# Redesigning a minibinder for a LuxR-like autoinducer-binding domain

Target sequence: MKTANRQEIATTLDELRAICDTGFALALHIRFTRPNILYRTYPQKWLDYYSDRGMMIEDPVVLWGLRETGMVRWADLPDPAGIVAEAEAFGLRNGLTCSVGPNSSRSISGFTRSSGPFSDGEAEHLLALTQRLHDMTENLSDL

Starting binder sequence: SNFSDKEEERLLAFLIEVMKNPIYTKSSRKIGRRLIKEFKKAKTKKEKQKVLLKIYLWLLQVSFPDLVREGLANKI

The target was a transcription factor LuxR-like autoinducer-binding domain-containing protein from Paracoccaceae. Its binding site included a loop carrying F32 and T33, a strand running through P35 and L38, and a largely helical patch around S51, M56 and I57. The 76-residue binder laid its third helix across these features, while its first helix met the loop.

All structures and binding outcomes here came from computer prediction, with none measured in an experiment. Each round began from the best design so far, called the template, and every change was made in the binder.

## Round 1: Y56A and S63T

With Y56A and S63T, the design ranked far lower and was dropped. Both original residues, in helix 3, had hydrogen-bonded to the target's backbone, Y56 at F32 and S63 at T33. The variant could not be placed reliably on the target. Losing the tyrosine ring or adding a branched threonine may have disturbed the fit.

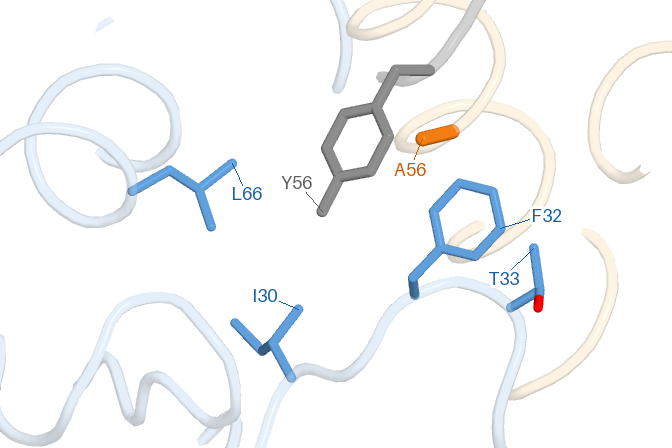
Y56A beside target I30, F32, T33 and L66, with the old side chain gray, the new one orange and target residues blue. These views use one predicted model apiece and draw its polar contacts as dashes; the text counts only contacts that most of the models share.

## Round 2: I76M

I76M left predicted binding about the same, and the template stayed. At the binder's tip, isoleucine had rested against target I9 and A10, whereas methionine kept only A10. Contacts gained elsewhere, with target Y50 and D52, may have compensated.

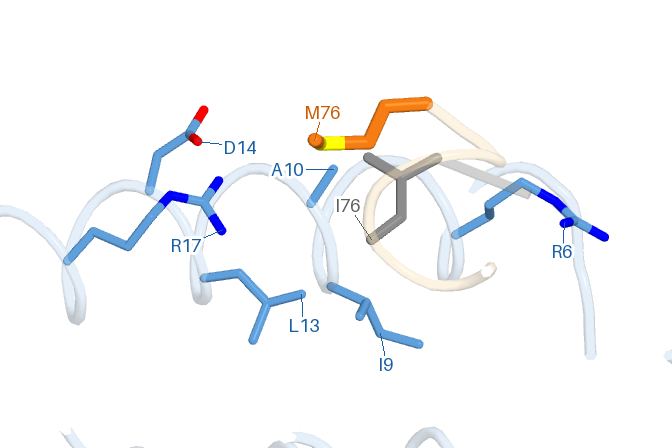
I76M with target R6, I9, A10, L13, D14 and R17.

## Round 3: S63W and I76M

Combining S63W with I76M made predicted binding much weaker, so neither was kept. Tryptophan lost the serine's hydrogen bond to target T33 and only grazed the surface, while M76 added target L13. Since I76M alone had been harmless, the bulky tryptophan was the likely cause.

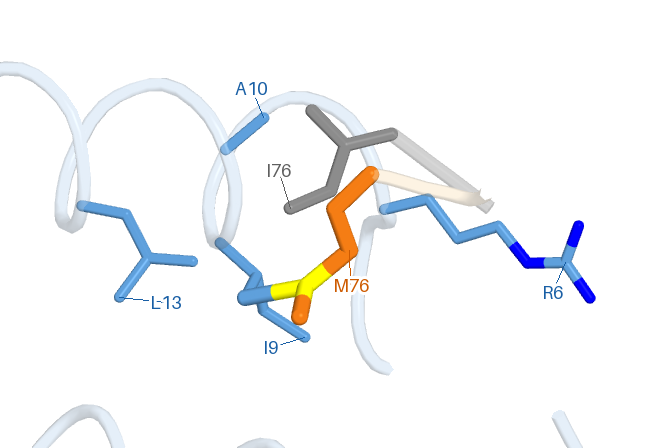
I76M with target R6, I9, A10 and L13.

## Round 4: Q61L

Q61L ranked higher and became the template. This helix 3 glutamine had hydrogen-bonded to the backbone of target S51, M55 and M56. Leucine gave up those bonds and nestled against target Y50, S51, G54 and M56. Burying an amide means stripping away its water, so a nonpolar side chain may have filled this space more cheaply.

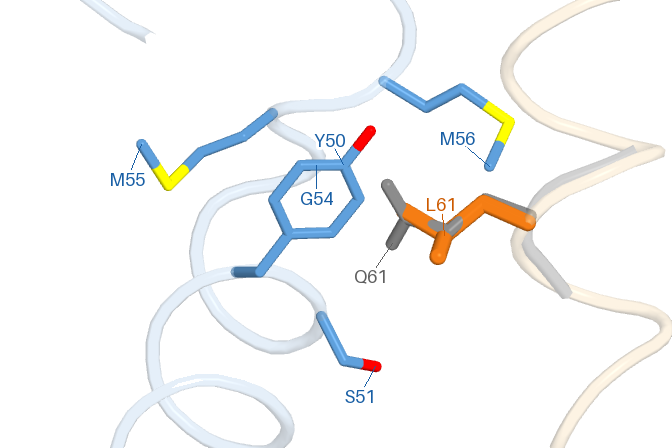
Q61L among target Y50, S51, G54, M55 and M56.

## Round 5: L59I

Computed binding went down sharply with L59I, which was discarded. Both side chains touched target T33, but binder S63, a helical turn away, lost its hydrogen bond to T33 and its contact with target R34. Isoleucine branches close to the backbone and may have nudged helix 3 out of position.

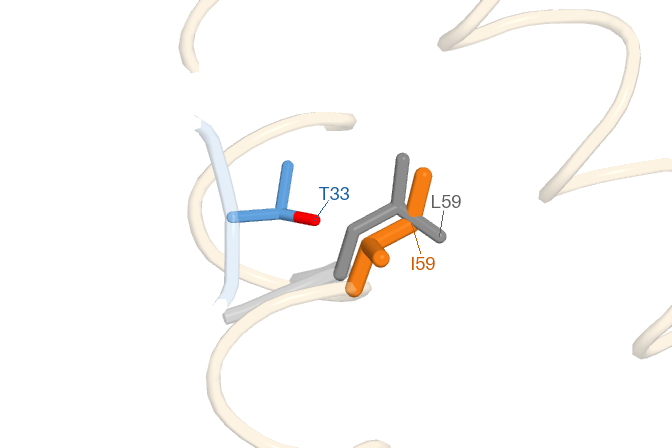
L59I beside target T33.

## Round 6: L11D

L11D was predicted to be very harmful and was not kept. From helix 1, leucine had leaned on the ring of target F32, and with aspartate no dependable binding arrangement emerged. A short, charged side chain was probably a poor partner for that greasy ring.

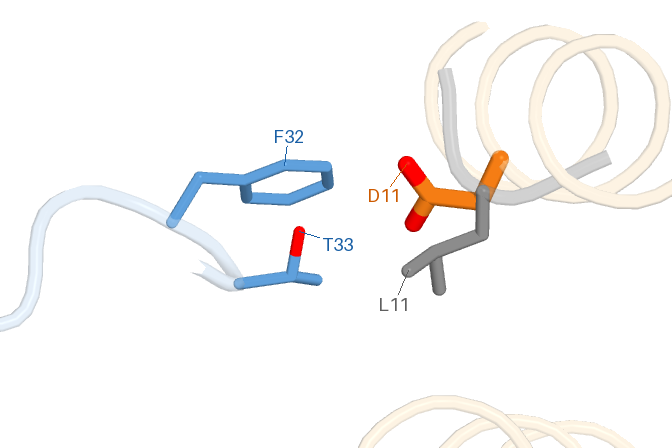
L11D, overlaid on the earlier design's pose, with target F32 and T33.

## Round 7: F64M

The F64M variant ranked far below the template, which stayed in place. Phenylalanine in helix 3 had spanned target P35, L38 and M56. Methionine missed P35, and binder S63 lost contact with target R34. In this setting, a flexible chain apparently could not replace the broad ring.

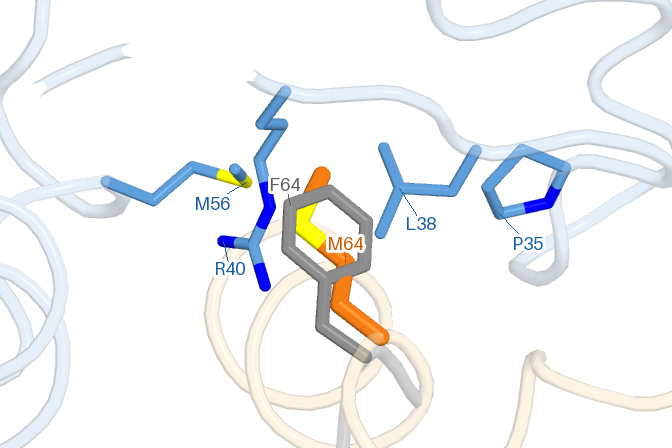
F64M with target P35, L38, R40 and M56.

## Round 8: L57E

With L57E, the binder was predicted to bind much worse, so leucine stayed. It had sat in helix 3 against target M56 and I57, whereas the variant's position on the target was uncertain. Putting a charge against these hydrophobic residues was probably costly.

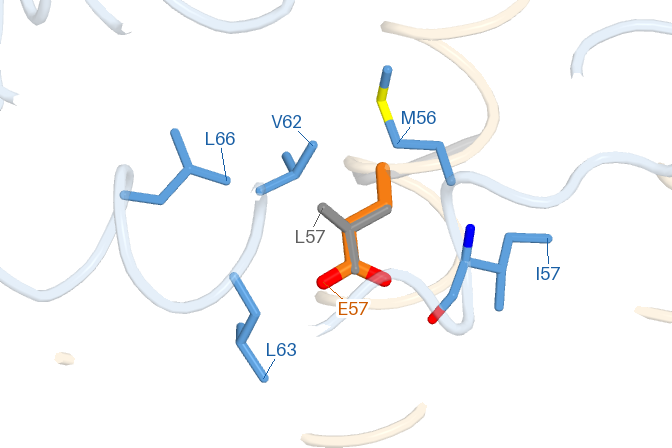
L57E, overlaid on the earlier design's pose, with target M56, I57, V62, L63 and L66.

## Round 9: F64M and P65D

Together, F64M and P65D made predicted binding stronger, and both joined L61 in the template. Proline had made no steady target contact, but aspartate hydrogen-bonded to target S51. M64 now reached target P35 as well as L38 and M56.

Only P65D separated this design from round 7, so it accounted for the reversal. Besides adding a bond, replacing proline may have relieved strain in helix 3. P65D was never tried alone, which left the value of methionine unknown.

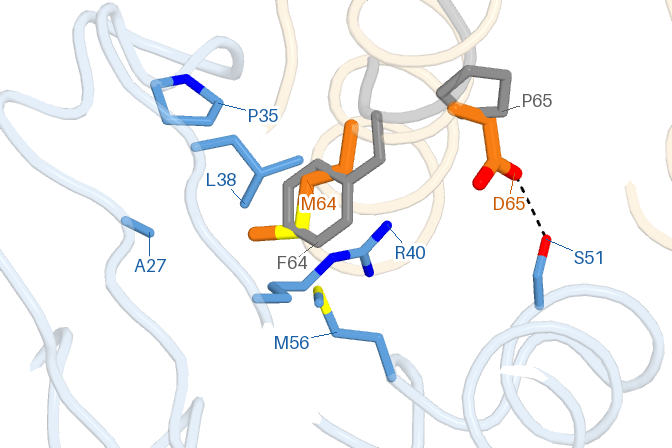
F64M and P65D with target A27, P35, L38, R40, S51 and M56.

## Round 10: E7A and L67I

E7A with L67I ranked about level with the template and was not adopted. In helix 1, alanine still touched target F32, suggesting that glutamate's charge mattered little. In helix 3, isoleucine kept leucine's contacts with target R34, P35 and L38.

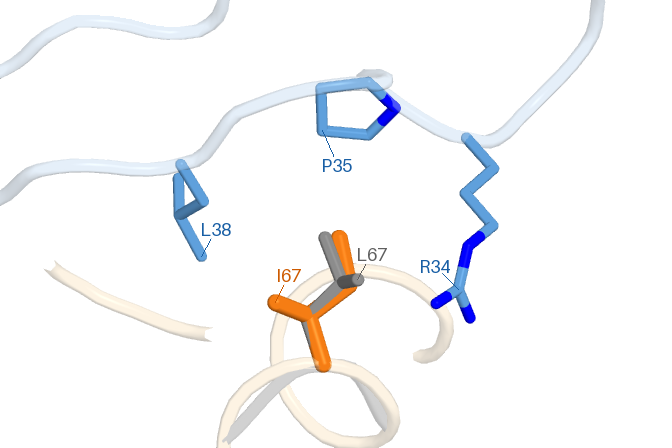
L67I beside target R34, P35 and L38.

## Round 11: F14R and L67M

F14R and L67M were predicted to be harmless as a pair, and the template stood. Binder F14, in helix 1, had only brushed target T33, so little was probably lost when arginine found no steady partner. M67 kept the strand contacts and added target I37, without evident benefit.

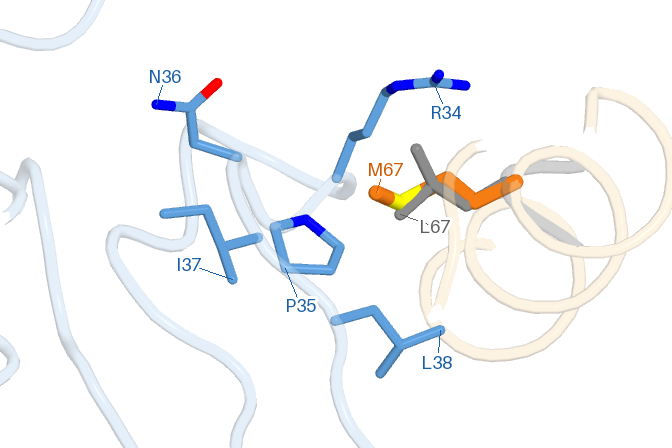
L67M with target R34, P35, N36, I37 and L38.

## Round 12: Y56M and L61W

After Y56M and L61W, computed binding fell steeply, and both were dropped. Methionine lost the hydrogen bond to target F32 and only skimmed F32, T33 and L66. Tryptophan hydrogen-bonded to target S51, but binder S27 lost its bond to target D52. A looser hold on the loop, crowding at position 61, or both could have been responsible.

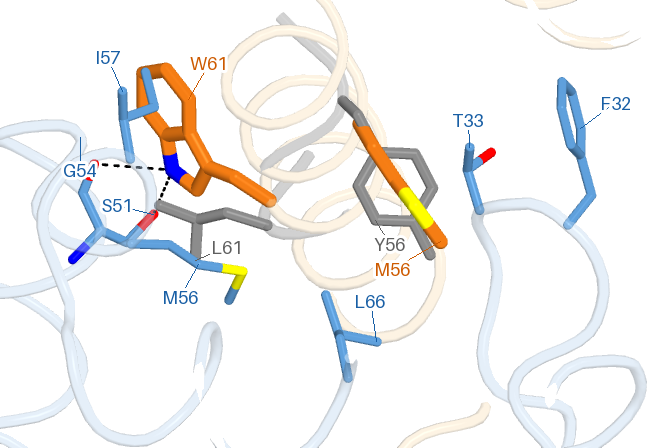
L61W and Y56M with target F32, T33, S51, G54, M56, I57 and L66.

## Round 13: Y56R

Y56R made little difference to predicted binding, and the template kept tyrosine. Arginine preserved the hydrogen bond to the backbone of target F32 and still lay against F32 and L66. Its long chain and polar tip seemed to stand in for tyrosine's ring and hydroxyl.

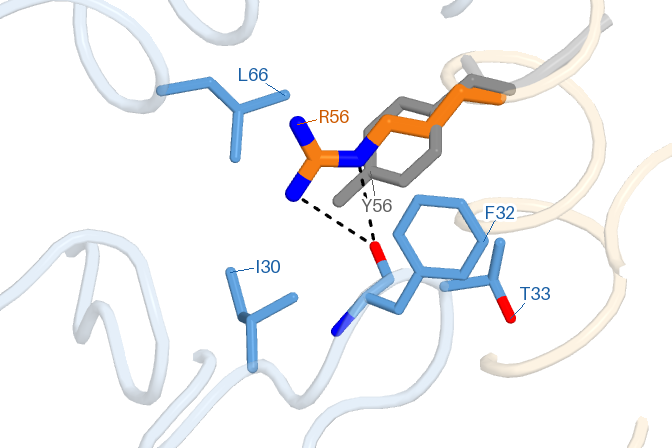
Y56R with target I30, F32, T33 and L66.

## Round 14: Y56F and L61Q

The design with Y56F and L61Q ranked about the same and was not carried forward. Phenylalanine still covered target F32, T33 and L66 without the hydrogen bond, suggesting that the bond was dispensable. Glutamine touched target Y50, S51 and M56. The contacts did not explain why undoing round 4 cost so little here.

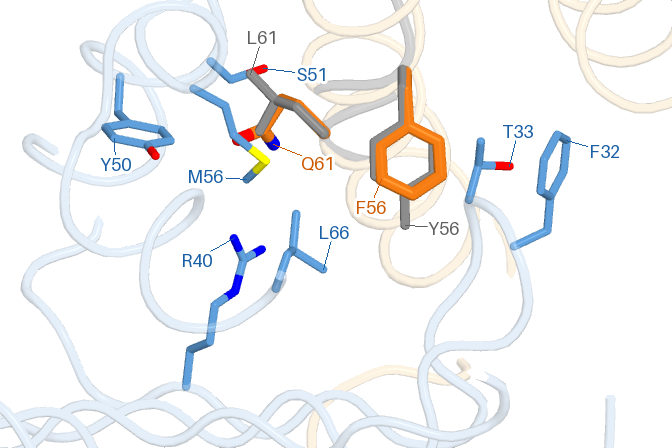
L61Q and Y56F with target F32, T33, R40, Y50, S51, M56 and L66.

## Round 15: A73F

Computed binding held steady with A73F, leaving the template unchanged. In the binder's tail, both alanine and phenylalanine made only glancing contact with target L38, so the ring apparently found nothing to fill.

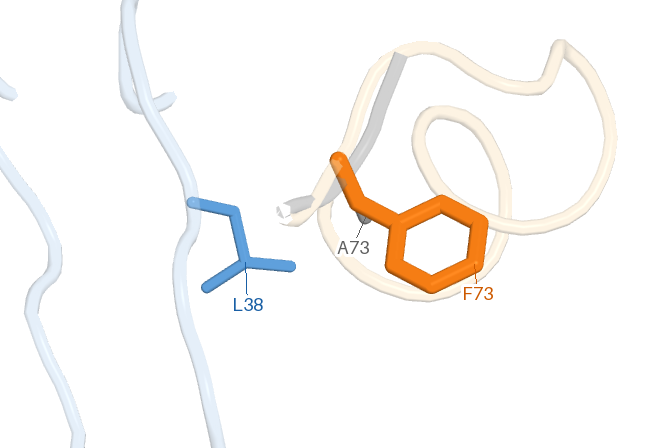
A73F beside target L38.

## Round 16: L11P

L11P ranked far lower and was set aside. Proline lost leucine's contact with target F32, and nearby binder E7 also came away from that ring. Proline lacks the backbone hydrogen that holds a helix together, so it may have distorted helix 1 too.

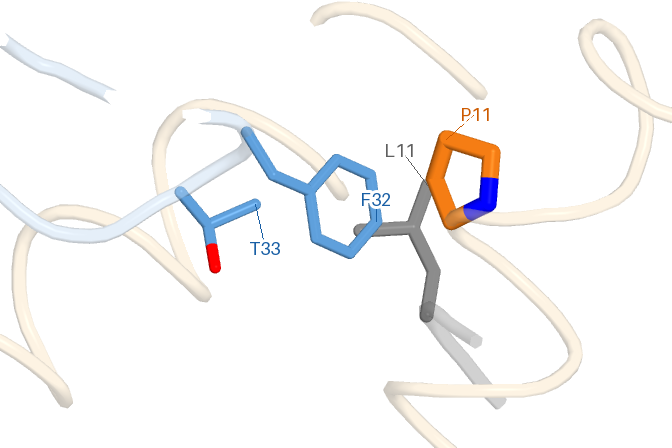
L11P with target F32 and T33.

## Round 17: Y56G and A73S

With Y56G and A73S, predicted binding was weaker, and neither was retained. Glycine kept only a faint contact with target T33, while S73 settled against target L38. Losing the large side chain at 56 was the likelier cause, although neither change was tested alone.

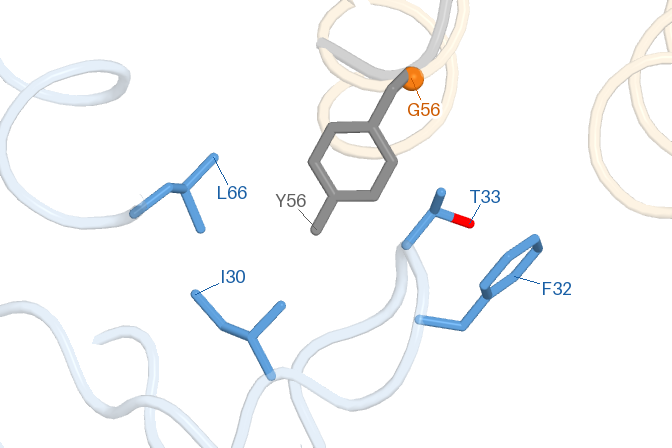
Y56G with target I30, F32, T33 and L66.

## Round 18: L57F and L61Y

The variant carrying L57F and L61Y was predicted to bind worse, so the template stayed. F57 reached further, to target L63 and L66, but binder L53 lost its contact with L63. Y61 no longer met target G54, and binder S27 lost its bond to target D52. The larger rings may have displaced their neighbours.

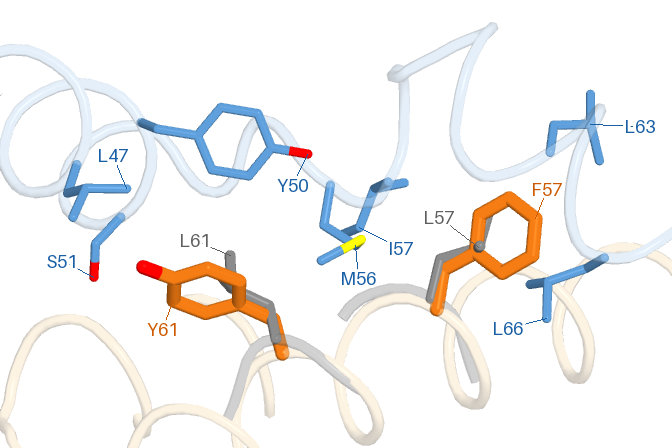
L61Y and L57F with target L47, Y50, S51, M56, I57, L63 and L66.

## The final design and what the target wanted

The best design came from round 9. It carried Q61L, F64M and P65D, ranked far higher than the start, and had a confidently predicted interface.

Final binder sequence: SNFSDKEEERLLAFLIEVMKNPIYTKSSRKIGRRLIKEFKKAKTKKEKQKVLLKIYLWLLLVSMDDLVREGLANKI

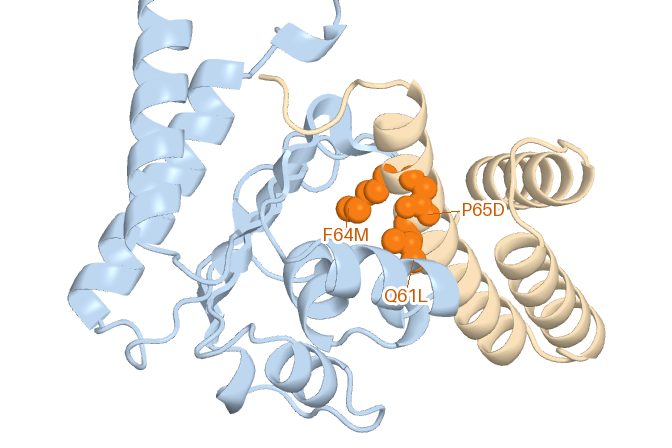
The final complex, with the target pale blue, the binder pale orange and side chains that differ from the start as orange spheres.

At the target's F32 and T33 loop, the predictions favored leucines at binder positions 11 and 59, and a small serine at 63 bonded to the backbone. Position 56 seemed to need a large side chain in close contact, and tyrosine, phenylalanine and arginine all served.

Around target S51, M56 and I57, they favored leucines at binder positions 57 and 61, although glutamine at 61 was tolerated in one later pairing. Aspartate at 65 supplied a hydrogen bond, and methionine at 64 did well only alongside it. Binder positions 7, 14, 67, 73 and 76 were more forgiving.

The predictions argued against negative charge at 11 or 57, proline at 11, isoleucine at 59, bulk at 63, and aromatic rings at both 57 and 61. Overall, they favored undistorted helices with closely fitting hydrophobic side chains and a few well-placed hydrogen bonds.